Reading a minibinder interface, side chain by side chain

Our target is a polymerase nucleotidyl transferase domain-containing protein from Cyanobacteriota: MPPSLHKGGHKVHTPHTEQIRSDLVSAAPPSSIRERLAALRPDVLELAHRHGASNLRVYGSIATGLEHESSDLDLLVDLSPEHSLLGVISLRQDLEDLLGCSVDVTEETSLHPLIRDEILGQAVVL

Our starting design is a 91-residue minibinder: SVLRIYLSARERRRLRRLAREHPEILMPLFRKFAERMSEEDRRKMARFIRRLGEGKVRFSDINIVAEYIFRESPEMGEEFMRMLREIVRRN

Folding the sequences together gives this model.
Amino acid sequence: MPPSLHKGGHKVHTPHTEQIRSDLVSAAPPSSIRERLAALRPDVLELAHRHGASNLRVYGSIATGLEHESSDLDLLVDLSPEHSLLGVISLRQDLEDLLGCSVDVTEETSLHPLIRDEILGQAVVL
Amino acid sequence: SVLRIYLSARERRRLRRLAREHPEILMPLFRKFAERMSEEDRRKMARFIRRLGEGKVRFSDINIVAEYIFRESPEMGEEFMRMLREIVRRN
């Protein structure tokens, strides 16, 4: 088969990211976290926006497919410079209330340099 | 971590226990400092304090509050940590 099924519309960066989002929705019948995240994605993004957070990405067990029922949802975000650190606490709590699971919110600039490349390499755009 | 700089390992364990088991002992400290914040940040702190009382706050959230206070004023941060340490040592 020609690579048109996987082809150049899949520039290395963009198609990988969008593919993973689709996989999060369709691949998790036993995992209610994936279904809830897919169903509530617009609400998650709106909530993040209200707290000054953007460029939401999933990493950790949910992104790598190793999740179980008690897994945390690990989110990587960019925060606007004017946003108060107190907002990170509120955002995490709002997301937990919305999604019904434990959530960890990490600002990209807070990643330790030694693990940054690994986290960014596994991260899936929400 | 501000909490690691200012508190011993034993004091941090006591703080974790207080936050989990007796948050009412900690809540007045946070209220005191919230009064010095902007209206927007006071609302976020009011929420934090309510969630602390409900057992829904992580130890890392307390560190975020301490870090916030230090960023606003190093002197306020030092005052906050002195008072937090005293509460922890008494309980």
């Amino acid at each position: 088969m020609p690579p048109s099924l996987h082809k150049g519309g899949h520039k290395v960066h963009t198609p990988h990211t969008e593919q993973i989002r689709s996989d999060l929705v369709s691949a998790a019948p036993p995992s209610s976290i994936r279904e809830r995240l897919a169903a509530l994605r617009p609400d998650v993004l709106e909530l993040a926006h209200r707290h000054g957070a953007s460029n939401l990405r999933v990493y950790g067990s949910i992104a790598t497919g190793l999740e179980h029922e008690s897994s945390d949802l690990d989110l990587l975000v960019d925060l606007s410079p004017e946003h108060s650190l107190l907002g990170v606490i509120s955002l995490r709590q709002d997301l937990e209330d919305l999604l019904g699971c434990s959530v960890d919110v990490t600002e990209e600039t807070s990643l330790h340099p030694l693990i940054r490349d690994e986290i960014l390499g596994q991260a899936v755009v929400l | 971590s501000v909490l690691r700089i200012y508190l011993s390992a034993r004091e941090r364990r006591r703080l974790r226990r207080l936050a989990r088991e007796h948050p009412e002992i900690l809540m007045p400290l946070f209220r005191k400092f919230a009064e010095r914040m902007s209206e927007e940040d006071r609302r976020k702190m009011a929420r934090f304090i309510r969630r602390l009382g409900e057992g829904k706050v992580r130890f890392s959230d307390i560190n975020i509050v301490a870090e916030y206070i230090f960023r606003e004023s190093p002197e306020m941060g030092e005052e906050f940590m002195r008072m937090l340490r005293e509460i922890v040592r008494r309980n």

The site centers on a target helix that begins with a greasy stretch, L85, L86 and I89, and continues into a polar one, R92, Q93, D94, E96 and D97. Beside it runs a strand, V103 to T106. The binder faces this surface with its fourth and fifth helices and the loop between them.

Nothing here was tested at the bench: both the structures and the effects on binding are computed. Each mutant is built from, and compared with, the best design so far.

We begin with D61F and E67L, in the binder's fifth helix, which together are predicted to impair binding severely. Aspartate 61 lies against the target's I89 and forms a salt bridge with R92. Phenylalanine touches both, plus Q93, but cannot pair with a charge. Leucine 67 keeps the glutamate's contact with target L85. The lost salt bridge is a suspect, though the two substitutions are not separated.

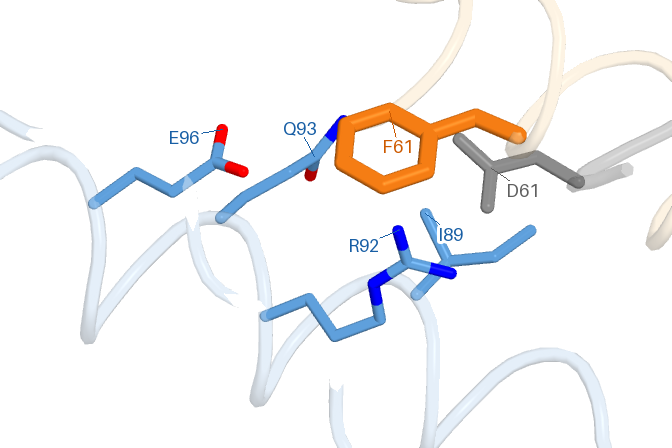
D61F beside target I89, R92, Q93 and E96, with the old side chain gray, the new one orange and target residues blue. These views use one predicted model apiece and draw its polar contacts as dashes; the text goes by what most predictions agree on, which may be fewer bonds.

R47G, in the fourth helix, is predicted to impair binding greatly. The arginine hydrogen-bonds to target Q93 and pairs with D94. Glycine only grazes Q93, and the binder shifts. This suggests that the long, positive side chain helps hold the binder in register, although glycine may also loosen the helix.

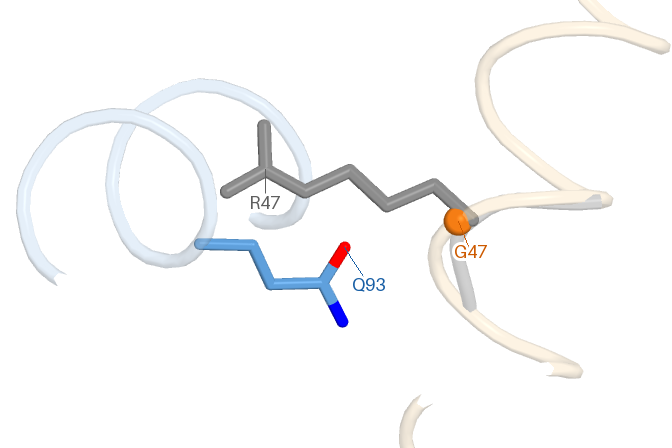
R47G near target Q93, with the old binder laid onto the new pose.

With D61E and E67Q, the prediction is sharply impaired binding. Glutamate 61 keeps the salt bridge to target R92 and adds a hydrogen bond to Q93, while the binder's R47 loses its own bond to Q93. Glutamine 67 hardly reaches target L85. Preserving the charge at 61 is evidently not enough in this pair.

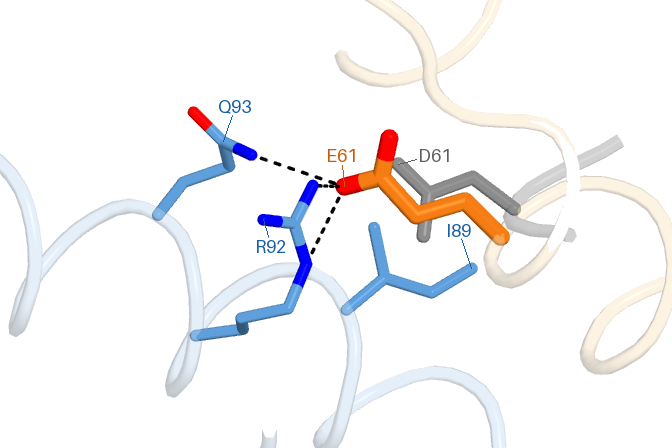
D61E with target I89, R92 and Q93.

F48D with R58W is predicted to impair binding drastically. F48, in the fourth helix, covers target I89, and R58, in the loop, engages R92, E96 and the backbone of V103. The mutant cannot be placed reliably on the target. A charge facing a greasy surface could be responsible, as could a bulky ring in a polar spot.

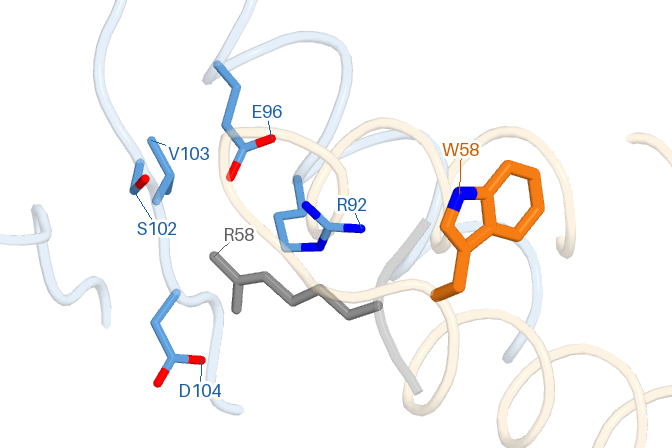
R58W laid onto the earlier design's pose, near target R92, E96, S102, V103 and D104.

Now take R51G and E67R, which are predicted to improve binding. Glycine 51, in the fourth helix, gives up the arginine's contacts with target Q93 and D97. Arginine 67 still lies along L85 and adds a salt bridge to target E107, and the backbone of binder K56 gains a hydrogen bond to R92. Reversing the charge near E107 makes chemical sense, but the credit belongs to the pair. We carry both forward.

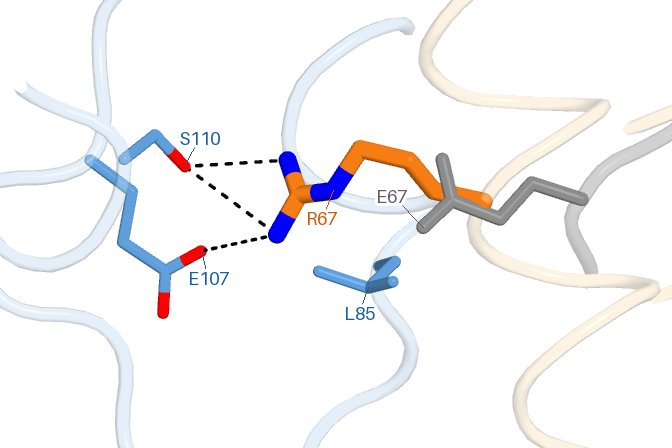
E67R with target L85, E107 and S110.

D41N and R67V are predicted to impair binding. In the fourth helix, asparagine 41 does what aspartate did, hydrogen-bonding to target S84 and touching L86. Valine 67 keeps L85 but loses the bridge to E107, and binder R47 lets go of a salt bridge it had formed with D97. We cannot tell which substitution costs more.

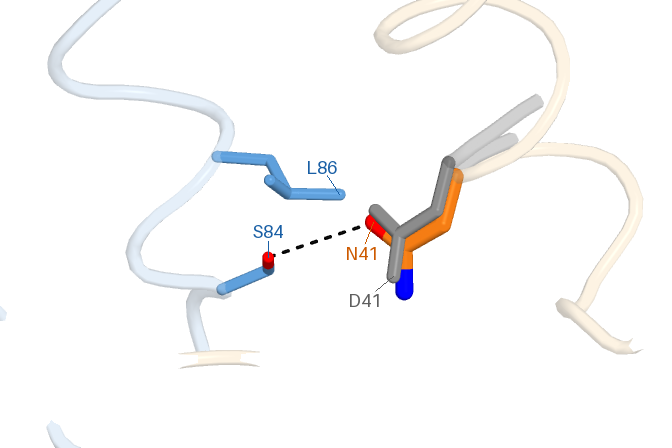
D41N beside target S84 and L86.

For K44Y with R58H, the model predicts improved binding. Lysine 44, in the fourth helix, touches target L86 and G87; tyrosine's broad ring extends that coverage to S84 and S90. At 58, the arginine's links to target D72 and the V103 backbone give way to histidine hydrogen bonds with R92 and E96. A largely neutral histidine may also sit more comfortably beside R92 than another positive charge. Either change could help, and both join the best design so far.

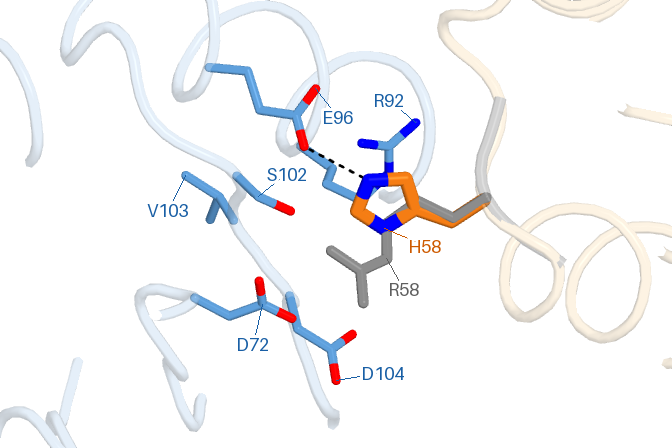
R58H among target D72, R92, E96, S102, V103 and D104.

R47E and K56R bring a large predicted impairment of binding. Glutamate 47 loses the arginine's hold on target S90, Q93 and D94, the backbone bond from loop position 56 to R92 disappears, and the binder adopts a different pose. Repulsion from the target's D94 is plausible, and adds to what R47G suggests about losing this arginine.

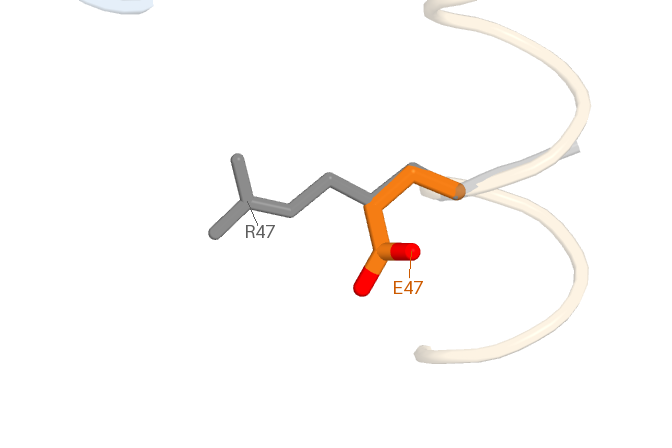
R47E, with the old binder laid onto the new pose and no target residue close enough to draw.

D61V with Y68F is predicted to impair binding heavily. Valine 61 keeps target I89 but has no charge for R92. In the fifth helix, Y68 rests on L86, whereas phenylalanine meets H83, S84, L85 and V88 as the binder docks differently. Notice that touching more residues need not make a better design.

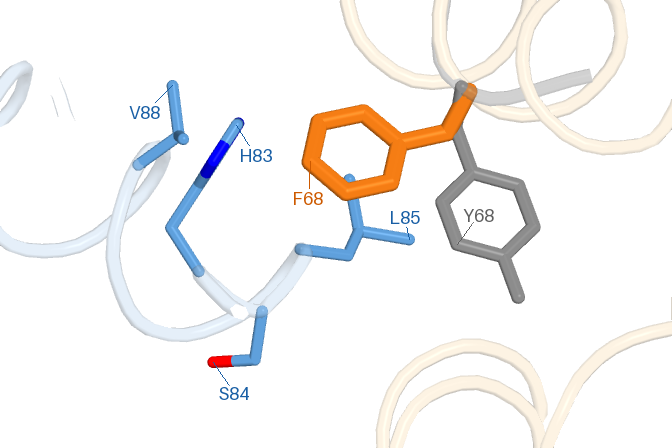
Y68F with target H83, S84, L85 and V88, the old binder laid onto the new pose.

Next come D61E and R67Q, predicted to impair binding by a wide margin. Once again glutamate 61 keeps R92 and bonds to target Q93, while binder R47 loses Q93. Glutamine 67 merely brushes L85, E107 and S110, where arginine made firm contacts, and the pose shifts. The longer acid may be competing with R47 for Q93, but both mutants carrying it also have glutamine at 67.

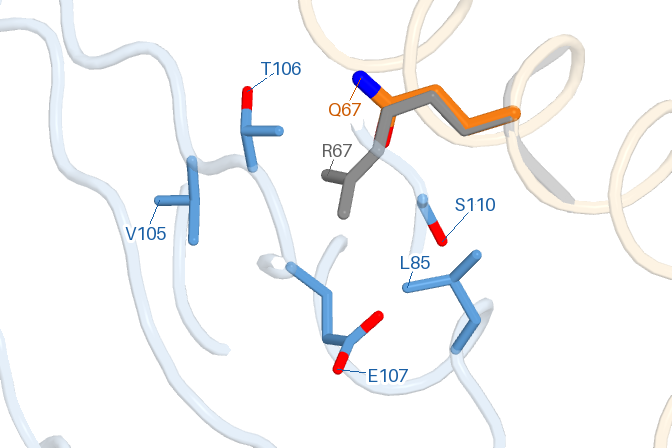
R67Q near target L85, V105, T106, E107 and S110, the old binder laid onto the new pose.

When D41W is combined with H58N, binding is predicted to be severely impaired. Aspartate 41 hydrogen-bonds to target S84, and histidine 58 to R92 and E96. The mutant finds no dependable placement, so we have no new contacts to read. Tryptophan may crowd the start of the target helix, or asparagine may be too short for the histidine's partners.

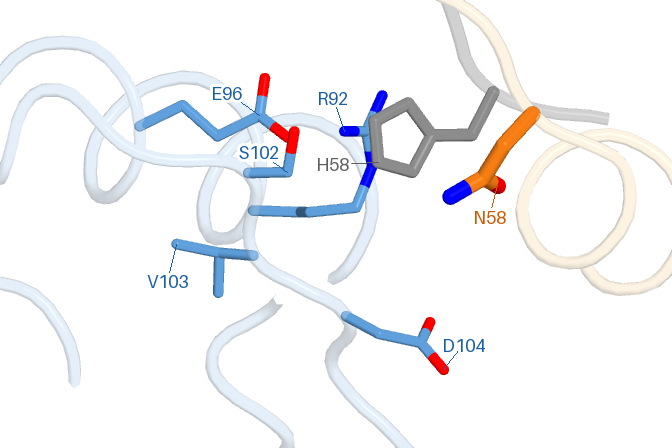
H58N with target R92, E96, S102, V103 and D104.

M45E and R47M, both in the fourth helix, are predicted to impair binding profoundly. Methionine 45 lies on target L86, a poor neighbor for a charged glutamate. Methionine at 47 offers much of arginine's length without its polar tip for Q93 and D94. Either could explain why the model cannot settle on a complex.

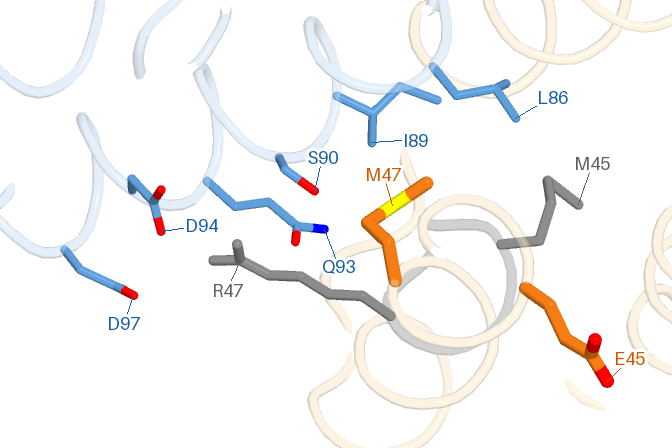
R47M and M45E laid onto the earlier design's pose, near target L86, I89, S90, Q93, D94 and D97.

R67L is predicted to leave binding about the same. Leucine gives up the salt bridge to target E107 and a hydrogen bond to S110, but stays against L85. So those polar links look dispensable when a side chain covers L85 well. This also points toward D61F as the trouble in our first mutant, though the background differs. We keep the arginine.

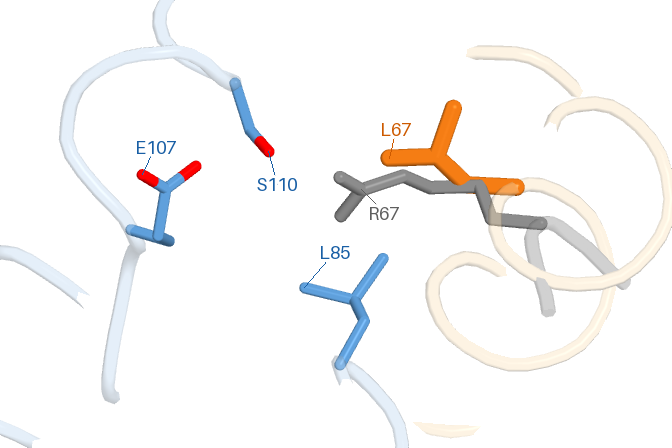
R67L with target L85, E107 and S110.

D61Y is predicted to impair binding greatly. Tyrosine touches target I89, R92 and Q93 but loses the salt bridge, and the binder's K56 and H58 lose their hydrogen bonds to R92 as well. Here position 61 is changed alone. Taken with the other variants, it suggests that aspartate's charge and compact size together help seat R92 against the binder's loop.

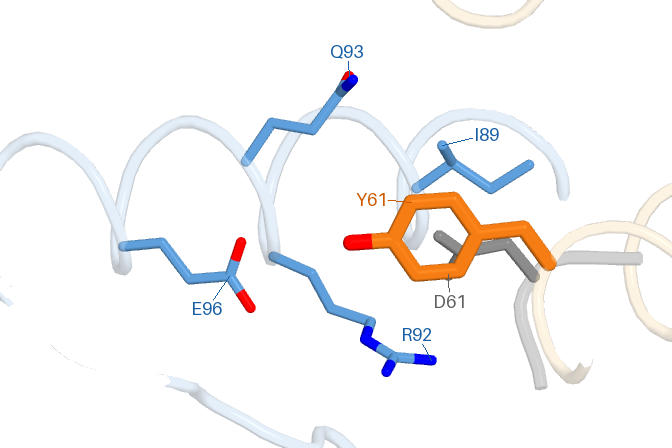
D61Y beside target I89, R92, Q93 and E96.

The pair D41S and R47E is predicted to impair binding drastically. The binder no longer has a credible position on the target. Serine may fall short of the aspartate's partner, target S84, and glutamate again puts an acid where arginine paired with D94. The latter fits the other changes at 47, while serine's share remains unknown.

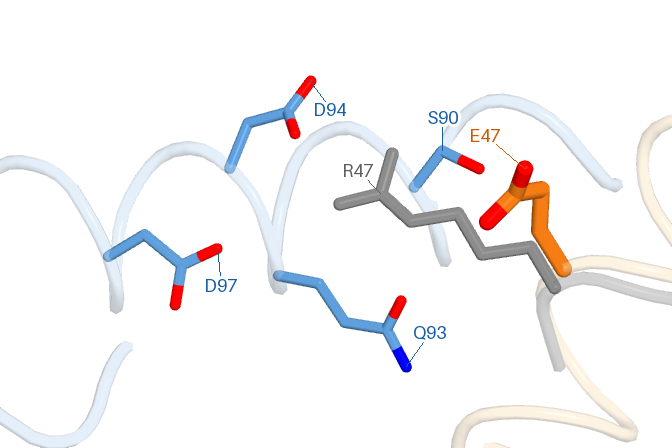
R47E laid onto the earlier design's pose, near target S90, Q93, D94 and D97.

With I64Q, in the fifth helix, predicted binding is essentially unchanged. Isoleucine nestles against target L85, V88 and I89. Glutamine keeps I89 and hydrogen-bonds to the L85 backbone, while binder R67 slips off L85. The new bond perhaps offsets the lost greasy contact. Isoleucine stays in the best design so far.

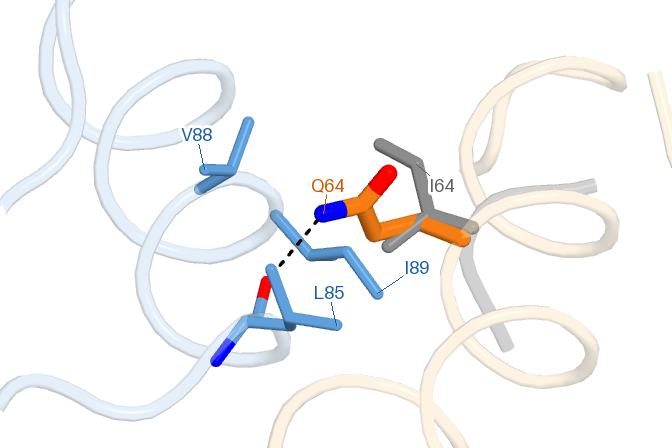
I64Q with target L85, V88 and I89.

M37H, in a binder loop, is predicted to impair binding sharply. Methionine only skims target L86; histidine makes no lasting contact, and binder M45 loses L86 too. Such small changes do not readily explain so large an effect. Possibly M37 supports the binder's own packing around that leucine.

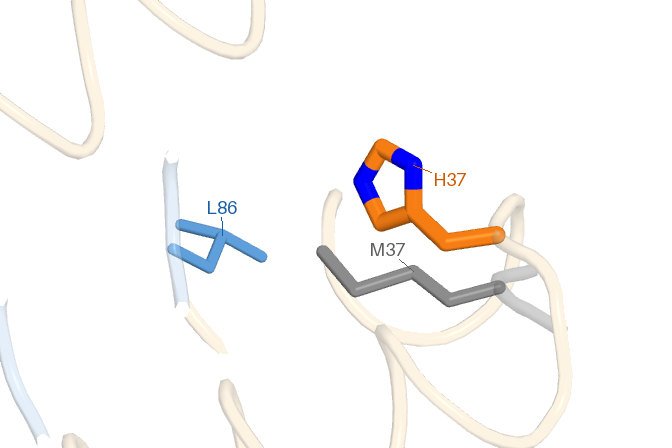
M37H near target L86.

I64Y is predicted to improve binding. Tyrosine keeps the isoleucine's contacts with target L85, V88 and I89 and adds a hydrogen bond to the backbone of V105, while binder M37 closes onto L86. Where glutamine traded greasy contact for a bond, tyrosine offers both, which probably accounts for the gain. We carry it forward.

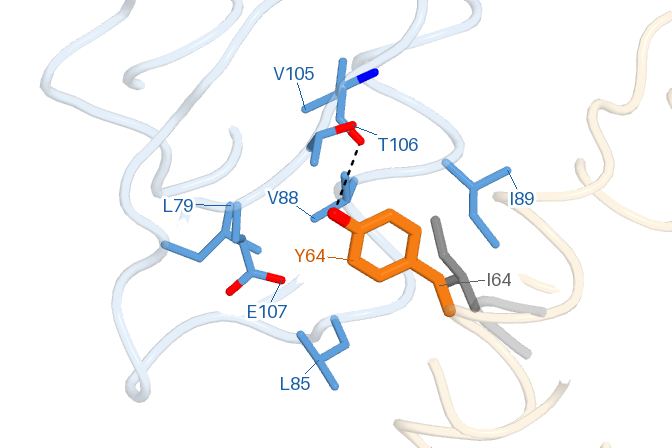
I64Y among target L79, L85, V88, I89, V105, T106 and E107.

Y68D makes no appreciable difference to predicted binding. Tyrosine 68 touches target L85 and L86, and aspartate retains only L86. Meanwhile binder Y64 swaps its V105 bond for one to E107, and Y44 bonds to target H51. These adjustments may compensate for the missing ring. We keep the tyrosine.

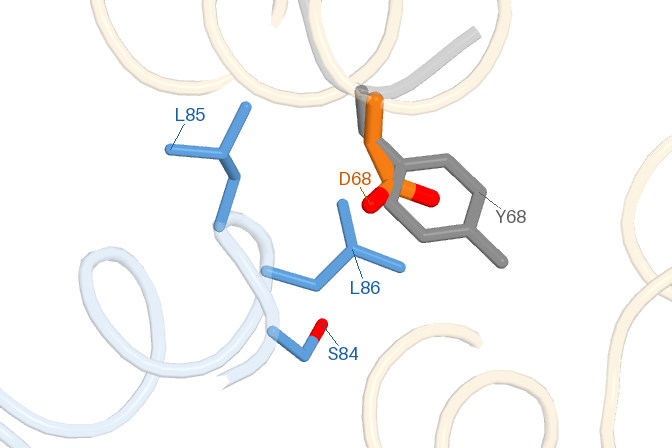
Y68D with target S84, L85 and L86.

The best design overall therefore carries K44Y, R51G, R58H, I64Y and E67R. It is predicted to bind far better than the start, with a confidently modelled interface.

Its sequence is: SVLRIYLSARERRRLRRLAREHPEILMPLFRKFAERMSEEDRRYMARFIRGLGEGKVHFSDINYVARYIFRESPEMGEEFMRMLREIVRRN

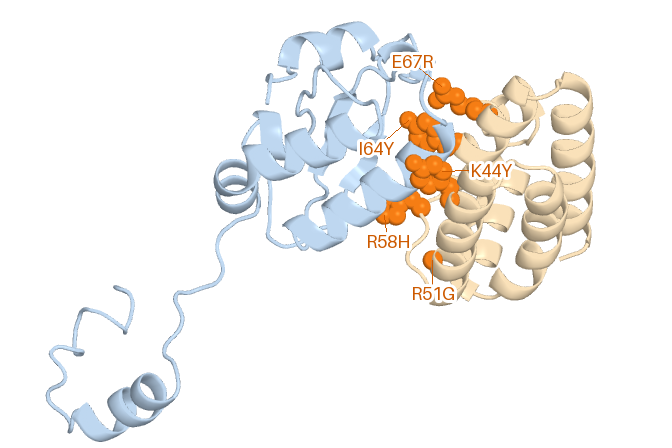
The final complex, target pale blue and binder pale orange, with side chains that differ from the start as orange spheres.

So what does this target want? On its greasy stretch, the predictions favor broad nonpolar cover: the binder's M37, Y44 and M45 around L86, F48 on I89, and a tyrosine at 64 that spans L85, V88 and I89 while bonding to the neighboring strand. At the edge, D41 offers a hydrogen bond to target S84.

On the polar stretch, they favor precise partners: a long, positive arginine at binder position 47 for Q93 and D94, and a short, negative aspartate at 61 for R92, with histidine at 58 bonding to R92 and E96. There is more latitude at 67, where arginine or leucine can cover L85, and at 68, which tolerates aspartate. The arginine at 51 can go, at least alongside E67R.

The predictions argue against replacing R47 or D61, and against histidine at 37. More tentatively, since these come only in pairs, avoid acids at 45 and 48, tryptophan at 41 or 58, and glutamine at 67. The changes they favor add contact while leaving the two salt bridges to R92 and D94 in place.